An exposed β-strand beside a patch of nonpolar side chains poses a double problem: a binder has to satisfy backbone hydrogen bonds while covering a greasy surface. Here the site belongs to an alpha/beta fold hydrolase from Streptomyces rimosus, possibly a single domain of it. All structures and outcomes below are computed, and none is measured.

Target: MTAAHDIEDIRVVAPDGVEIAVRDHGGNGPALLLLHGAGRNLVDWELVGPLLAEGHRVVAMDLRGHGKSGGGDEPWTFEGAVADVGAVLEELGIAGAVVVGHSLGGMVAACCLEGLDGTLGAVNLDGHGMGRAEQYVGLDRGYVERRLGEVW

Starting 66-residue minibinder: MSDFEGKIEVFVKKDGKEKKIRVTVYVKNPKNKDDVKKISKKQKKIVIIILKSMLGPEDVKVRIRD

In silico complex, binder last:
């Protein structure tokens, strides 16, 4: 275990230059990448991260426009968030991860299945399925992106 | 094998009230049905750990129905 993983957040530069804040909870085993919900930040995972790290390599990140991550000059999109996940995994040398997200983060996690080769699986915690999962029938992806663009 | 999508309902009981949380677990490109079972079981355990931590460490009872 290196002290740097347990003490300080990491910054990862996305392809478009936006800095993404990352908290590496350490751990060994299959990798988990944790995504917070709209208006939240990676601190939401502070209690659970160390618990999961007992059996997994656990990393949390601030979605762009949230927490200590930058926002960029472009409208917020799910494709942009997926690219940020990819940049984080690449920087940390993580070849494959299960992406776990709450609410908005759960929707991003689901999008990673199609948009990011390193996604081994996803867990969508009470997020909208954007018409894919019968769990949340009728939610339009465009509507979600528009609401997020109005805040971020 | 095709991607697996599993929907589960997690019932959380706190302060005498029961709430339903809907969770979808996904397994990308599983090798076979046993692979799906092993991975999805691990994902369900992760869900339980997260929900107990997020909702408080007290007498929150979690019941999964899938």
């Amino acid at each position: 275990m290196t002290a740097a993983h347990d003490i300080e957040d990491i910054r990862v530069v996305a392809p478009d230059g936006v800095e993404i804040a990352v908290r590496d909870h350490g751990g060994n085993g299959p990798a988990l990448l944790l995504l917070h919900g709209a208006g939240r930040n990676l601190v939401d995972w502070e209690l659970v991260g160390p618990l999961l790290a007992e059996g997994h390599r656990v990393v949390a990140m601030d979605l762009r426009g949230h927490g200590k991550s930058g926002g960029g000059d472009e409208p917020w999109t799910f494709e942009g968030a997926v690219a940020d996940v990819g940049a984080v995994l690449e920087e940390l040398g993580i070849a494959g991860a299960v992406v776990v997200g709450h609410s908005l983060g759960g929707m991003v996690a689901a999008c990673c299945l199609e948009g990011l080769d390193g996604t081994l699986g996803a867990v969508n915690l009470d997020g909208h399925g954007m018409g894919r999962a019968e769990q949340y029938v009728g939610l339009d992806r465009g509507y979600v992106e528009r609401r997020l663009g109005e805040v971020w | 094998m095709s991607d697996f999508e599993g929907k589960i309902e997690v019932f959380v009981k706190k302060d005498g009230k029961e709430k339903k949380i809907r969770v979808t677990v996904y397994v990308k490109n599983p090798k076979n049905k046993d692979d799906v079972k092993k991975i999805s079981k691990k994902q369900k355990k992760i869900v339980i750990i997260i929900l107990k931590s997020m909702l408080g460490p007290e007498d929150v009872k979690v019941r999964i129905r899938d």

The binder's second strand pairs with target Ala122, Asn124 and Asp126, while its helix lies across target Trp45, Val48, Leu51 and Leu52. Each design mutates the parent, meaning the best binder so far. Mutated residues are always the binder's, and the residues they contact are the target's.

## Design 1: positions 21, 26 and 27

The mutations are isoleucine 21 to tyrosine, tyrosine 26 to asparagine and valine 27 to lysine. Binder Ile21 touches Asp126, Val27 grazes Leu120 and Gly121, and Tyr26 rests against Ala110, Leu113 and Ala122. With these in place, predicted binding falls sharply, and no reliable pose emerges. Losing the aromatic ring may contribute, though nothing isolates it.

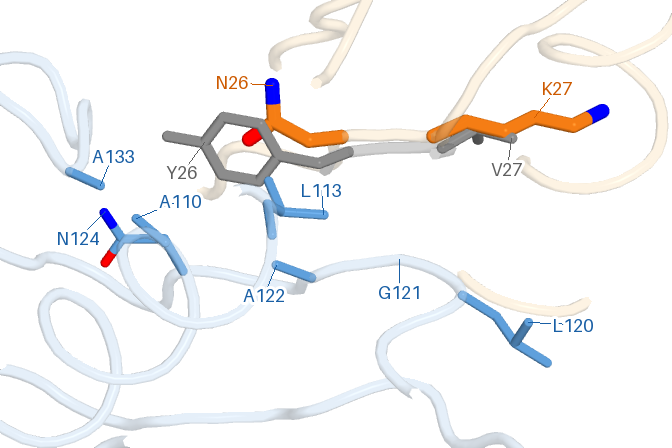
Tyrosine 26 to asparagine and valine 27 to lysine near target Leu113 and Ala122, with old side chains gray, new ones orange and target residues blue. The close-ups each come from a single predicted structure, whose polar contacts are dashed; some don't hold up in repeat predictions, and the text doesn't count them.

## Design 2: positions 22 and 43

This design changes arginine 22 to aspartate and glutamine 43 to tyrosine. Binder Arg22 pairs with the Asp126 backbone and contacts Gln135, while Gln43 touches Val123. The modelled interaction is stronger than the parent's, and both mutations are kept. Asp22 retains the backbone pairing but loses Gln135. Tyr43 reaches Val98 as well as Val123, suggesting that its ring covers more nonpolar surface.

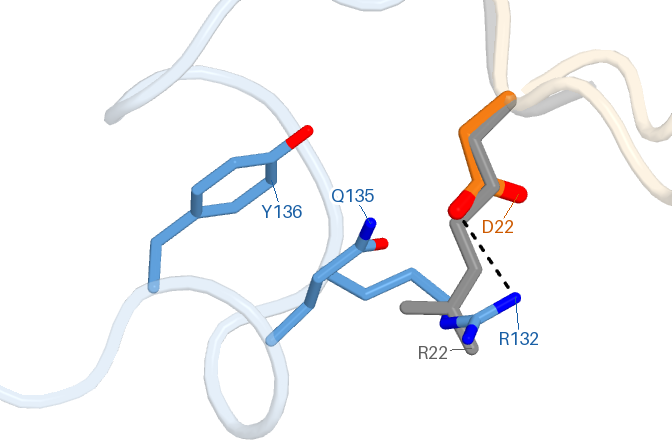
Arginine 22 to aspartate, with target Arg132, Gln135 and Tyr136.

## Design 3: positions 14 and 21

Lysine 14 to phenylalanine alters a residue with no lasting contact, and isoleucine 21 to glutamate alters one touching Asp126. Computed for this pair: weaker binding. Glu21 meets His128 and hydrogen-bonds to the Gly129 backbone, while Phe14 finds no partner. A carboxylate near target Asp126 may cost more than that bond returns.

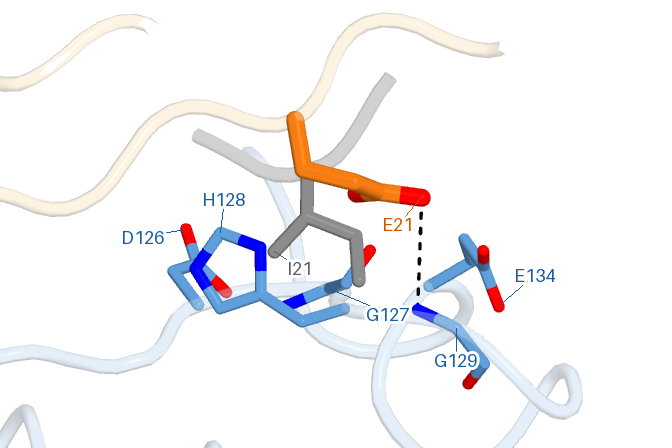
Isoleucine 21 to glutamate, with target Asp126, His128 and Gly129.

## Design 4: positions 26 and 50

Tyrosine 26 to valine removes the ring beside Ala110, Leu113 and Ala122. Isoleucine 50 to glutamate replaces a side chain nestled among Trp45, Val48, Leu52 and Leu125. The binder is expected to attach far less firmly, and its placement is uncertain. Burying a charge is a plausible cause, as is losing the ring.

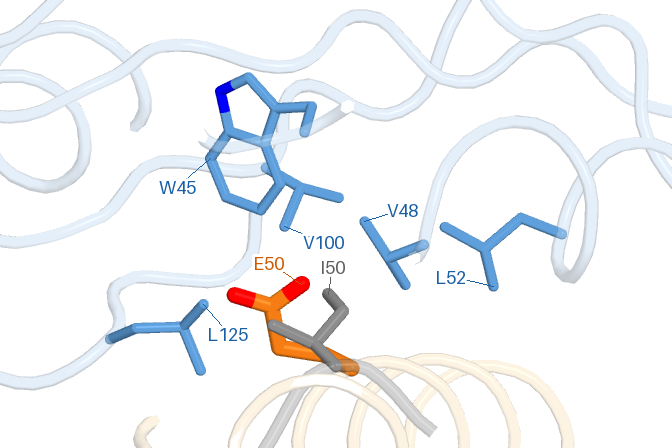
Isoleucine 50 to glutamate, overlaid on the parent's pose, among target Trp45, Val48 and Leu125.

## Design 5: positions 22 and 50

Aspartate 22 to serine changes the backbone partner of Asp126, and isoleucine 50 to phenylalanine changes the occupant of the Trp45 pocket. With both in place, predicted binding drops steeply, leaving no dependable pose. Serine can still pair through its backbone, so an oversized ring at 50 seems the likelier problem.

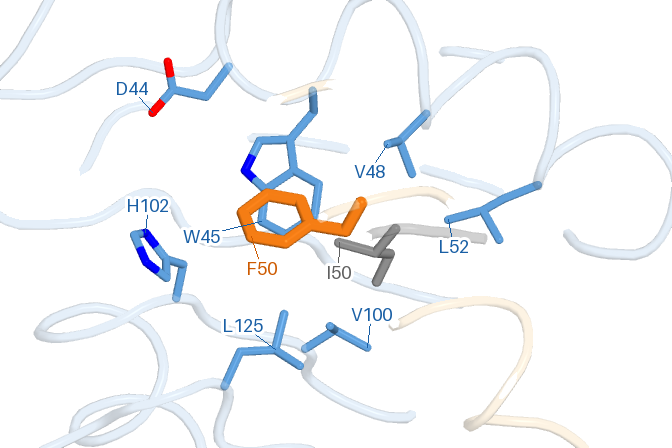
Isoleucine 50 to phenylalanine, with target Trp45, Leu52 and Leu125.

## Design 6: positions 14, 21 and 55

Lysine 14 to phenylalanine and isoleucine 21 to glutamate return, joined by leucine 55 to histidine. Only binder Ile21 has a persistent partner, Asp126. The modelled interaction is weaker than the parent's. Glu21 touches His128, and the other two stay free. Charge repulsion from target Asp126 may again contribute.

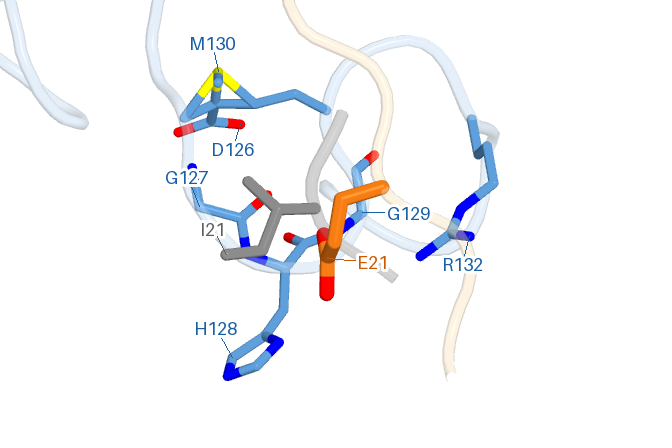
Isoleucine 21 to glutamate, with target Asp126, His128 and Met130.

## Design 7: positions 13 and 27

The mutations are lysine 13 to tyrosine, outside the interface, and valine 27 to leucine, where valine brushes Leu120. The computed result is weaker binding. Leu27 only skims Val98, Leu120 and Gly121, and Tyr13 stays free. Binder Lys28 and Met54 gain contacts, but Tyr26 loses Ala110, Ile46 loses Leu32 and Ile49 loses Leu52, suggesting disturbed packing.

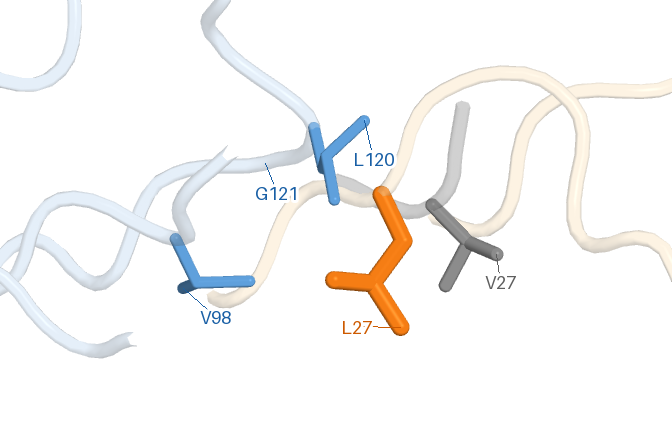
Valine 27 to leucine, with target Val98, Leu120 and Gly121.

## Design 8: positions 19, 49 and 55

This design combines lysine 19 to valine, isoleucine 49 to threonine and leucine 55 to histidine. Only binder Ile49 steadily touches the target, at Leu51 and Leu52. The binder is predicted to attach more firmly and becomes the parent. Thr49 keeps both leucines and the others gain no partner, so the contacts do not explain the improvement.

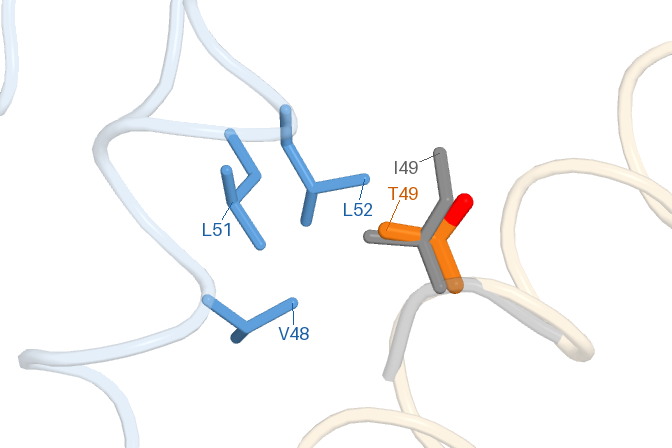
Isoleucine 49 to threonine, with target Val48, Leu51 and Leu52.

## Design 9: positions 14 and 42

Lysine 14 to phenylalanine and lysine 42 to glutamate replace residues without stable contacts. With them in place, predicted binding falls. The binder shifts: Phe14 meets Arg147 and Leu148, Glu42 hydrogen-bonds to His56, and other residues reach target Leu139, Tyr143 and Val144. These added contacts may come at the price of a poorer overall fit.

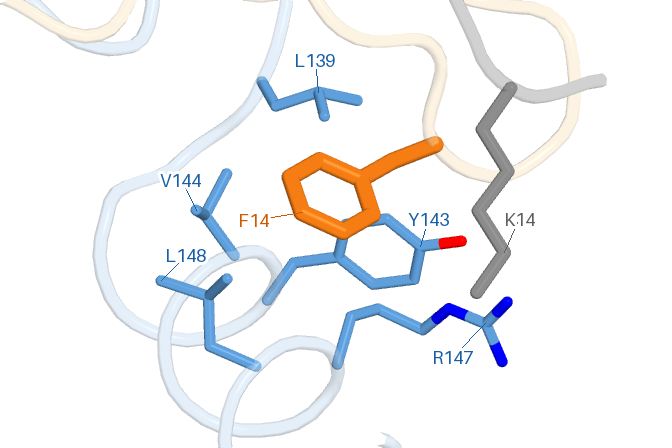
Lysine 14 to phenylalanine near target Arg147 and Leu148, with the parent overlaid on the new pose.

## Design 10: positions 24 and 50

Threonine 24 to tyrosine alters the backbone partner of Asn124, and isoleucine 50 to methionine alters the residue in the Trp45 pocket. The modelled interaction is much weaker than the parent's. Tyr24 keeps its pairing and adds Met130. Met50 retains Trp45 and Val48 and reaches Val100, but loses Leu52 and Leu125. Other contacts rearrange too, so either side chain may unsettle the fit.

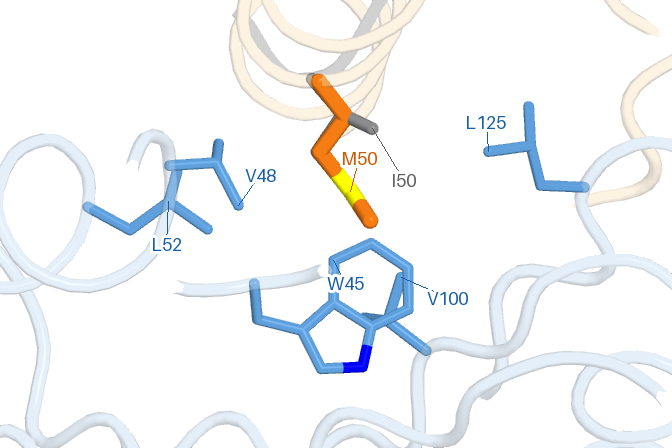
Isoleucine 50 to methionine, with target Trp45, Leu52, Val100 and Leu125.

## Design 11: positions 25 and 33

The mutations are valine 25 to leucine, against Val123, and lysine 33 to glutamate, outside the interface. Computed for this pair: tighter binding, so both carry forward. Leu25 still rests on Val123, and Glu33 stays free. Leucine may fill the space better, though the charge reversal could also help.

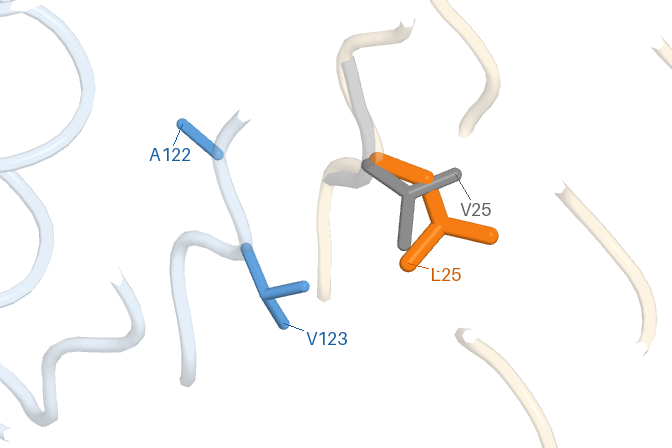
Valine 25 to leucine, with target Ala122 and Val123.

## Design 12: positions 43, 46 and 49

The helix takes tyrosine 43 to aspartate, isoleucine 46 to leucine and threonine 49 to tryptophan. Binder Tyr43 covers Val98 and Val123, Ile46 touches Leu32 and His56, and Thr49 meets Leu51 and Leu52. The binder is expected to attach much less firmly, with no trustworthy pose. Charge against the valines and added bulk at 49 are both plausible causes.

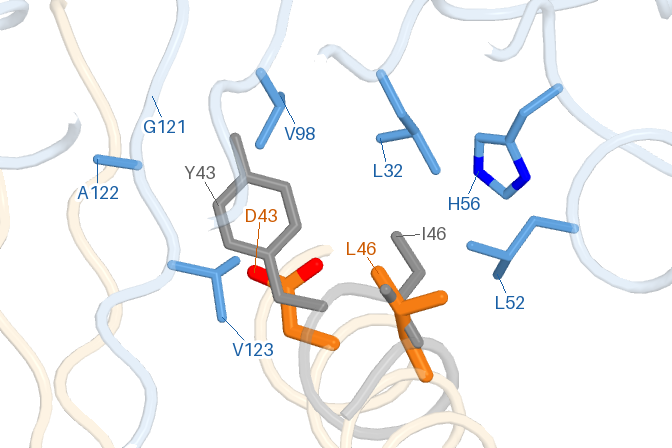
Tyrosine 43 to aspartate and isoleucine 46 to leucine, with target Leu32, His56, Val98 and Val123.

## Design 13: positions 2 and 14

Serine 2 to tyrosine and lysine 14 to phenylalanine replace residues that make no lasting contact. With both in place, predicted binding falls sharply. Neither ring settles on the target, leaving the loss unexplained by contacts.

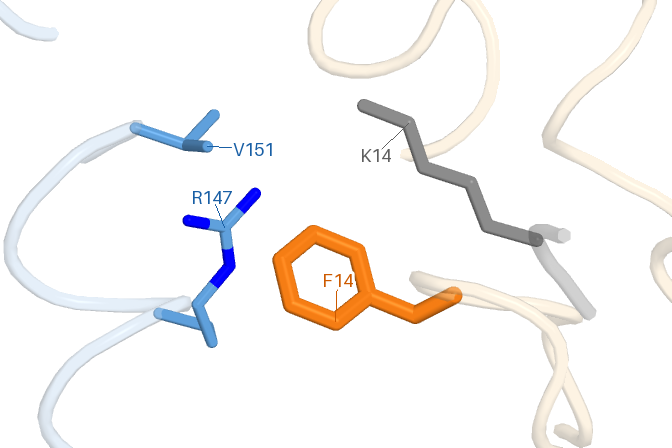
Lysine 14 to phenylalanine near target Arg147 and Val151, with the parent overlaid on the new pose.

## Design 14: positions 26, 27 and 28

The mutations are tyrosine 26 to aspartate, valine 27 to alanine and lysine 28 to tyrosine. Binder Tyr26 covers Ala110, Leu113 and Ala122, Val27 grazes Leu120, and Lys28 hydrogen-bonds to the backbones of Leu113 and Leu120. The modelled interaction is far weaker than the parent's, and the pose is unresolved. This end of the strand probably loses its nonpolar anchoring.

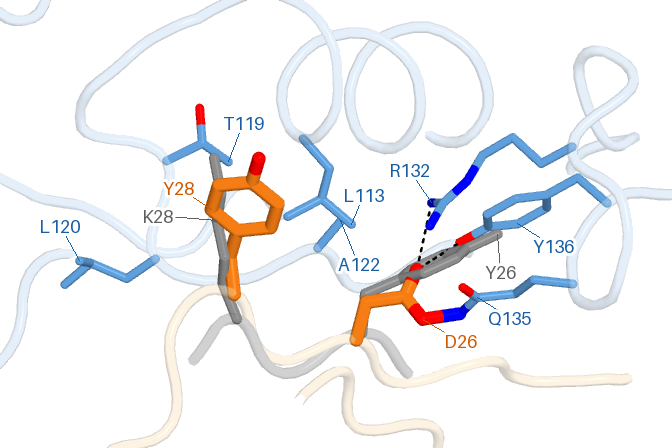
Tyrosine 26 to aspartate and lysine 28 to tyrosine, with target Leu113, Leu120 and Ala122.

## Design 15: positions 5, 22 and 47

This design combines glutamate 5 to aspartate, aspartate 22 to asparagine and valine 47 to lysine. Binder Glu5 forms a salt bridge with Arg132, Asp22 pairs with the Asp126 backbone, and Val47 touches Leu125. Computed binding is much weaker, with no credible placement. Lysine against a leucine is probably costly, and a shorter acid may strain the salt bridge.

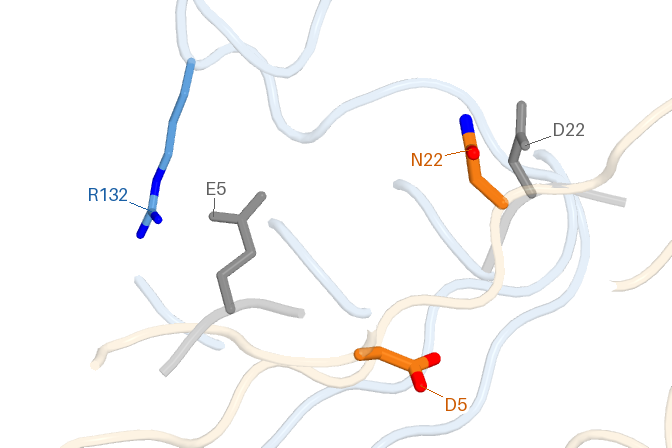
Aspartate 22 to asparagine and glutamate 5 to aspartate, with target Arg132.

## Design 16: positions 49 and 50

Threonine 49 to valine acts beside Leu51 and Leu52, and isoleucine 50 to alanine acts in the Trp45 pocket. The binder is predicted to attach less firmly. Val49 keeps both leucines, whereas Ala50 loses Leu52 and only brushes Trp45, Val48 and Leu125. The pocket is probably underfilled.

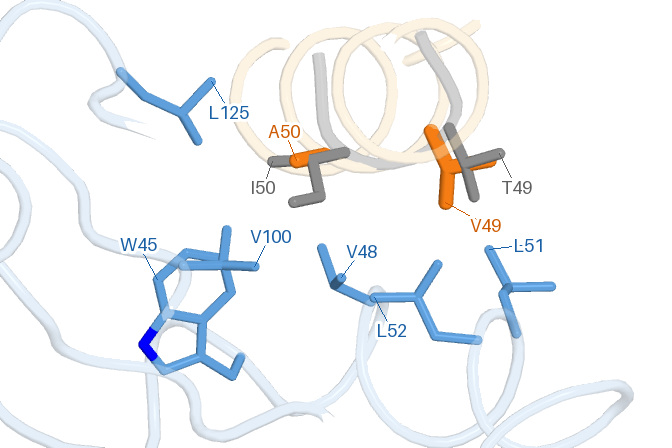
Isoleucine 50 to alanine and threonine 49 to valine, with target Trp45, Leu51 and Leu52.

## Design 17: positions 25 and 54

The mutations are leucine 25 to glutamine, against Val123, and methionine 54 to glycine, against Trp45. With them in place, predicted binding drops steeply. Gln25 merely grazes Ala122, and Gly54 has no stable partner. Losing nonpolar cover at either site could be responsible.

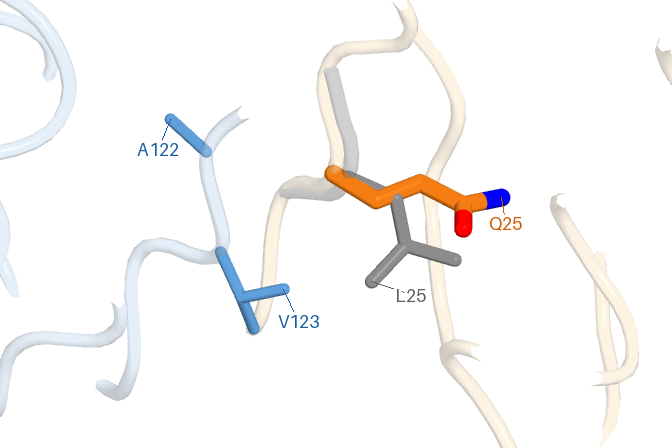
Leucine 25 to glutamine, with target Ala122 and Val123.

## What the predictions favor

Design 11 is the best overall, with far better predicted binding than the start. It carries binder Val19, Asp22, Leu25, Glu33, Tyr43, Thr49 and His55.

Its sequence: MSDFEGKIEVFVKKDGKEVKIDVTLYVKNPKNEDDVKKISKKYKKIVITILKSMHGPEDVKVRIRD

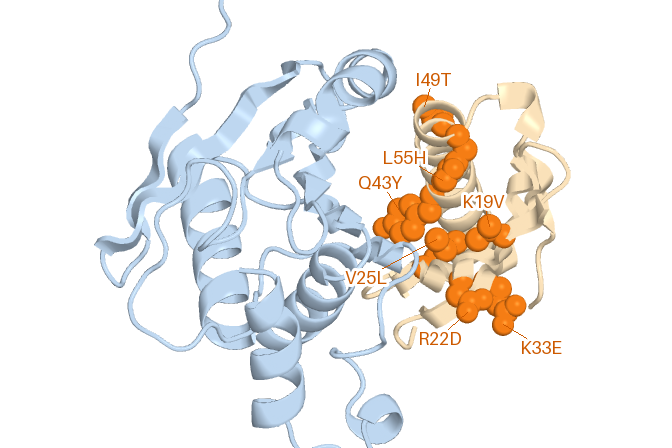
The final complex, with the target pale blue, the binder pale orange and side chains that differ from the start as orange spheres.

The predictions favor a strand whose residues 22, 24, 26 and 28 pair with the backbones of target Asp126, Asn124, Ala122 and Leu120. Around that pairing, they favor nonpolar residues at binder 21, 23 and 25 and tyrosine at 26, with Glu5 reaching target Arg132.

On the binder's helix, they favor tyrosine at 43, aliphatic residues at 46 and 47, and methionine at 54, while threonine suffices at 49. Isoleucine appears to fit position 50 best, since designs with glutamate, phenylalanine, methionine or alanine there all fare worse.

They disfavor charges facing the nonpolar patch, glutamate at 21, and phenylalanine at 14, which appears only in designs predicted to bind more weakly. Every design changes several residues, so each single-position preference remains an inference.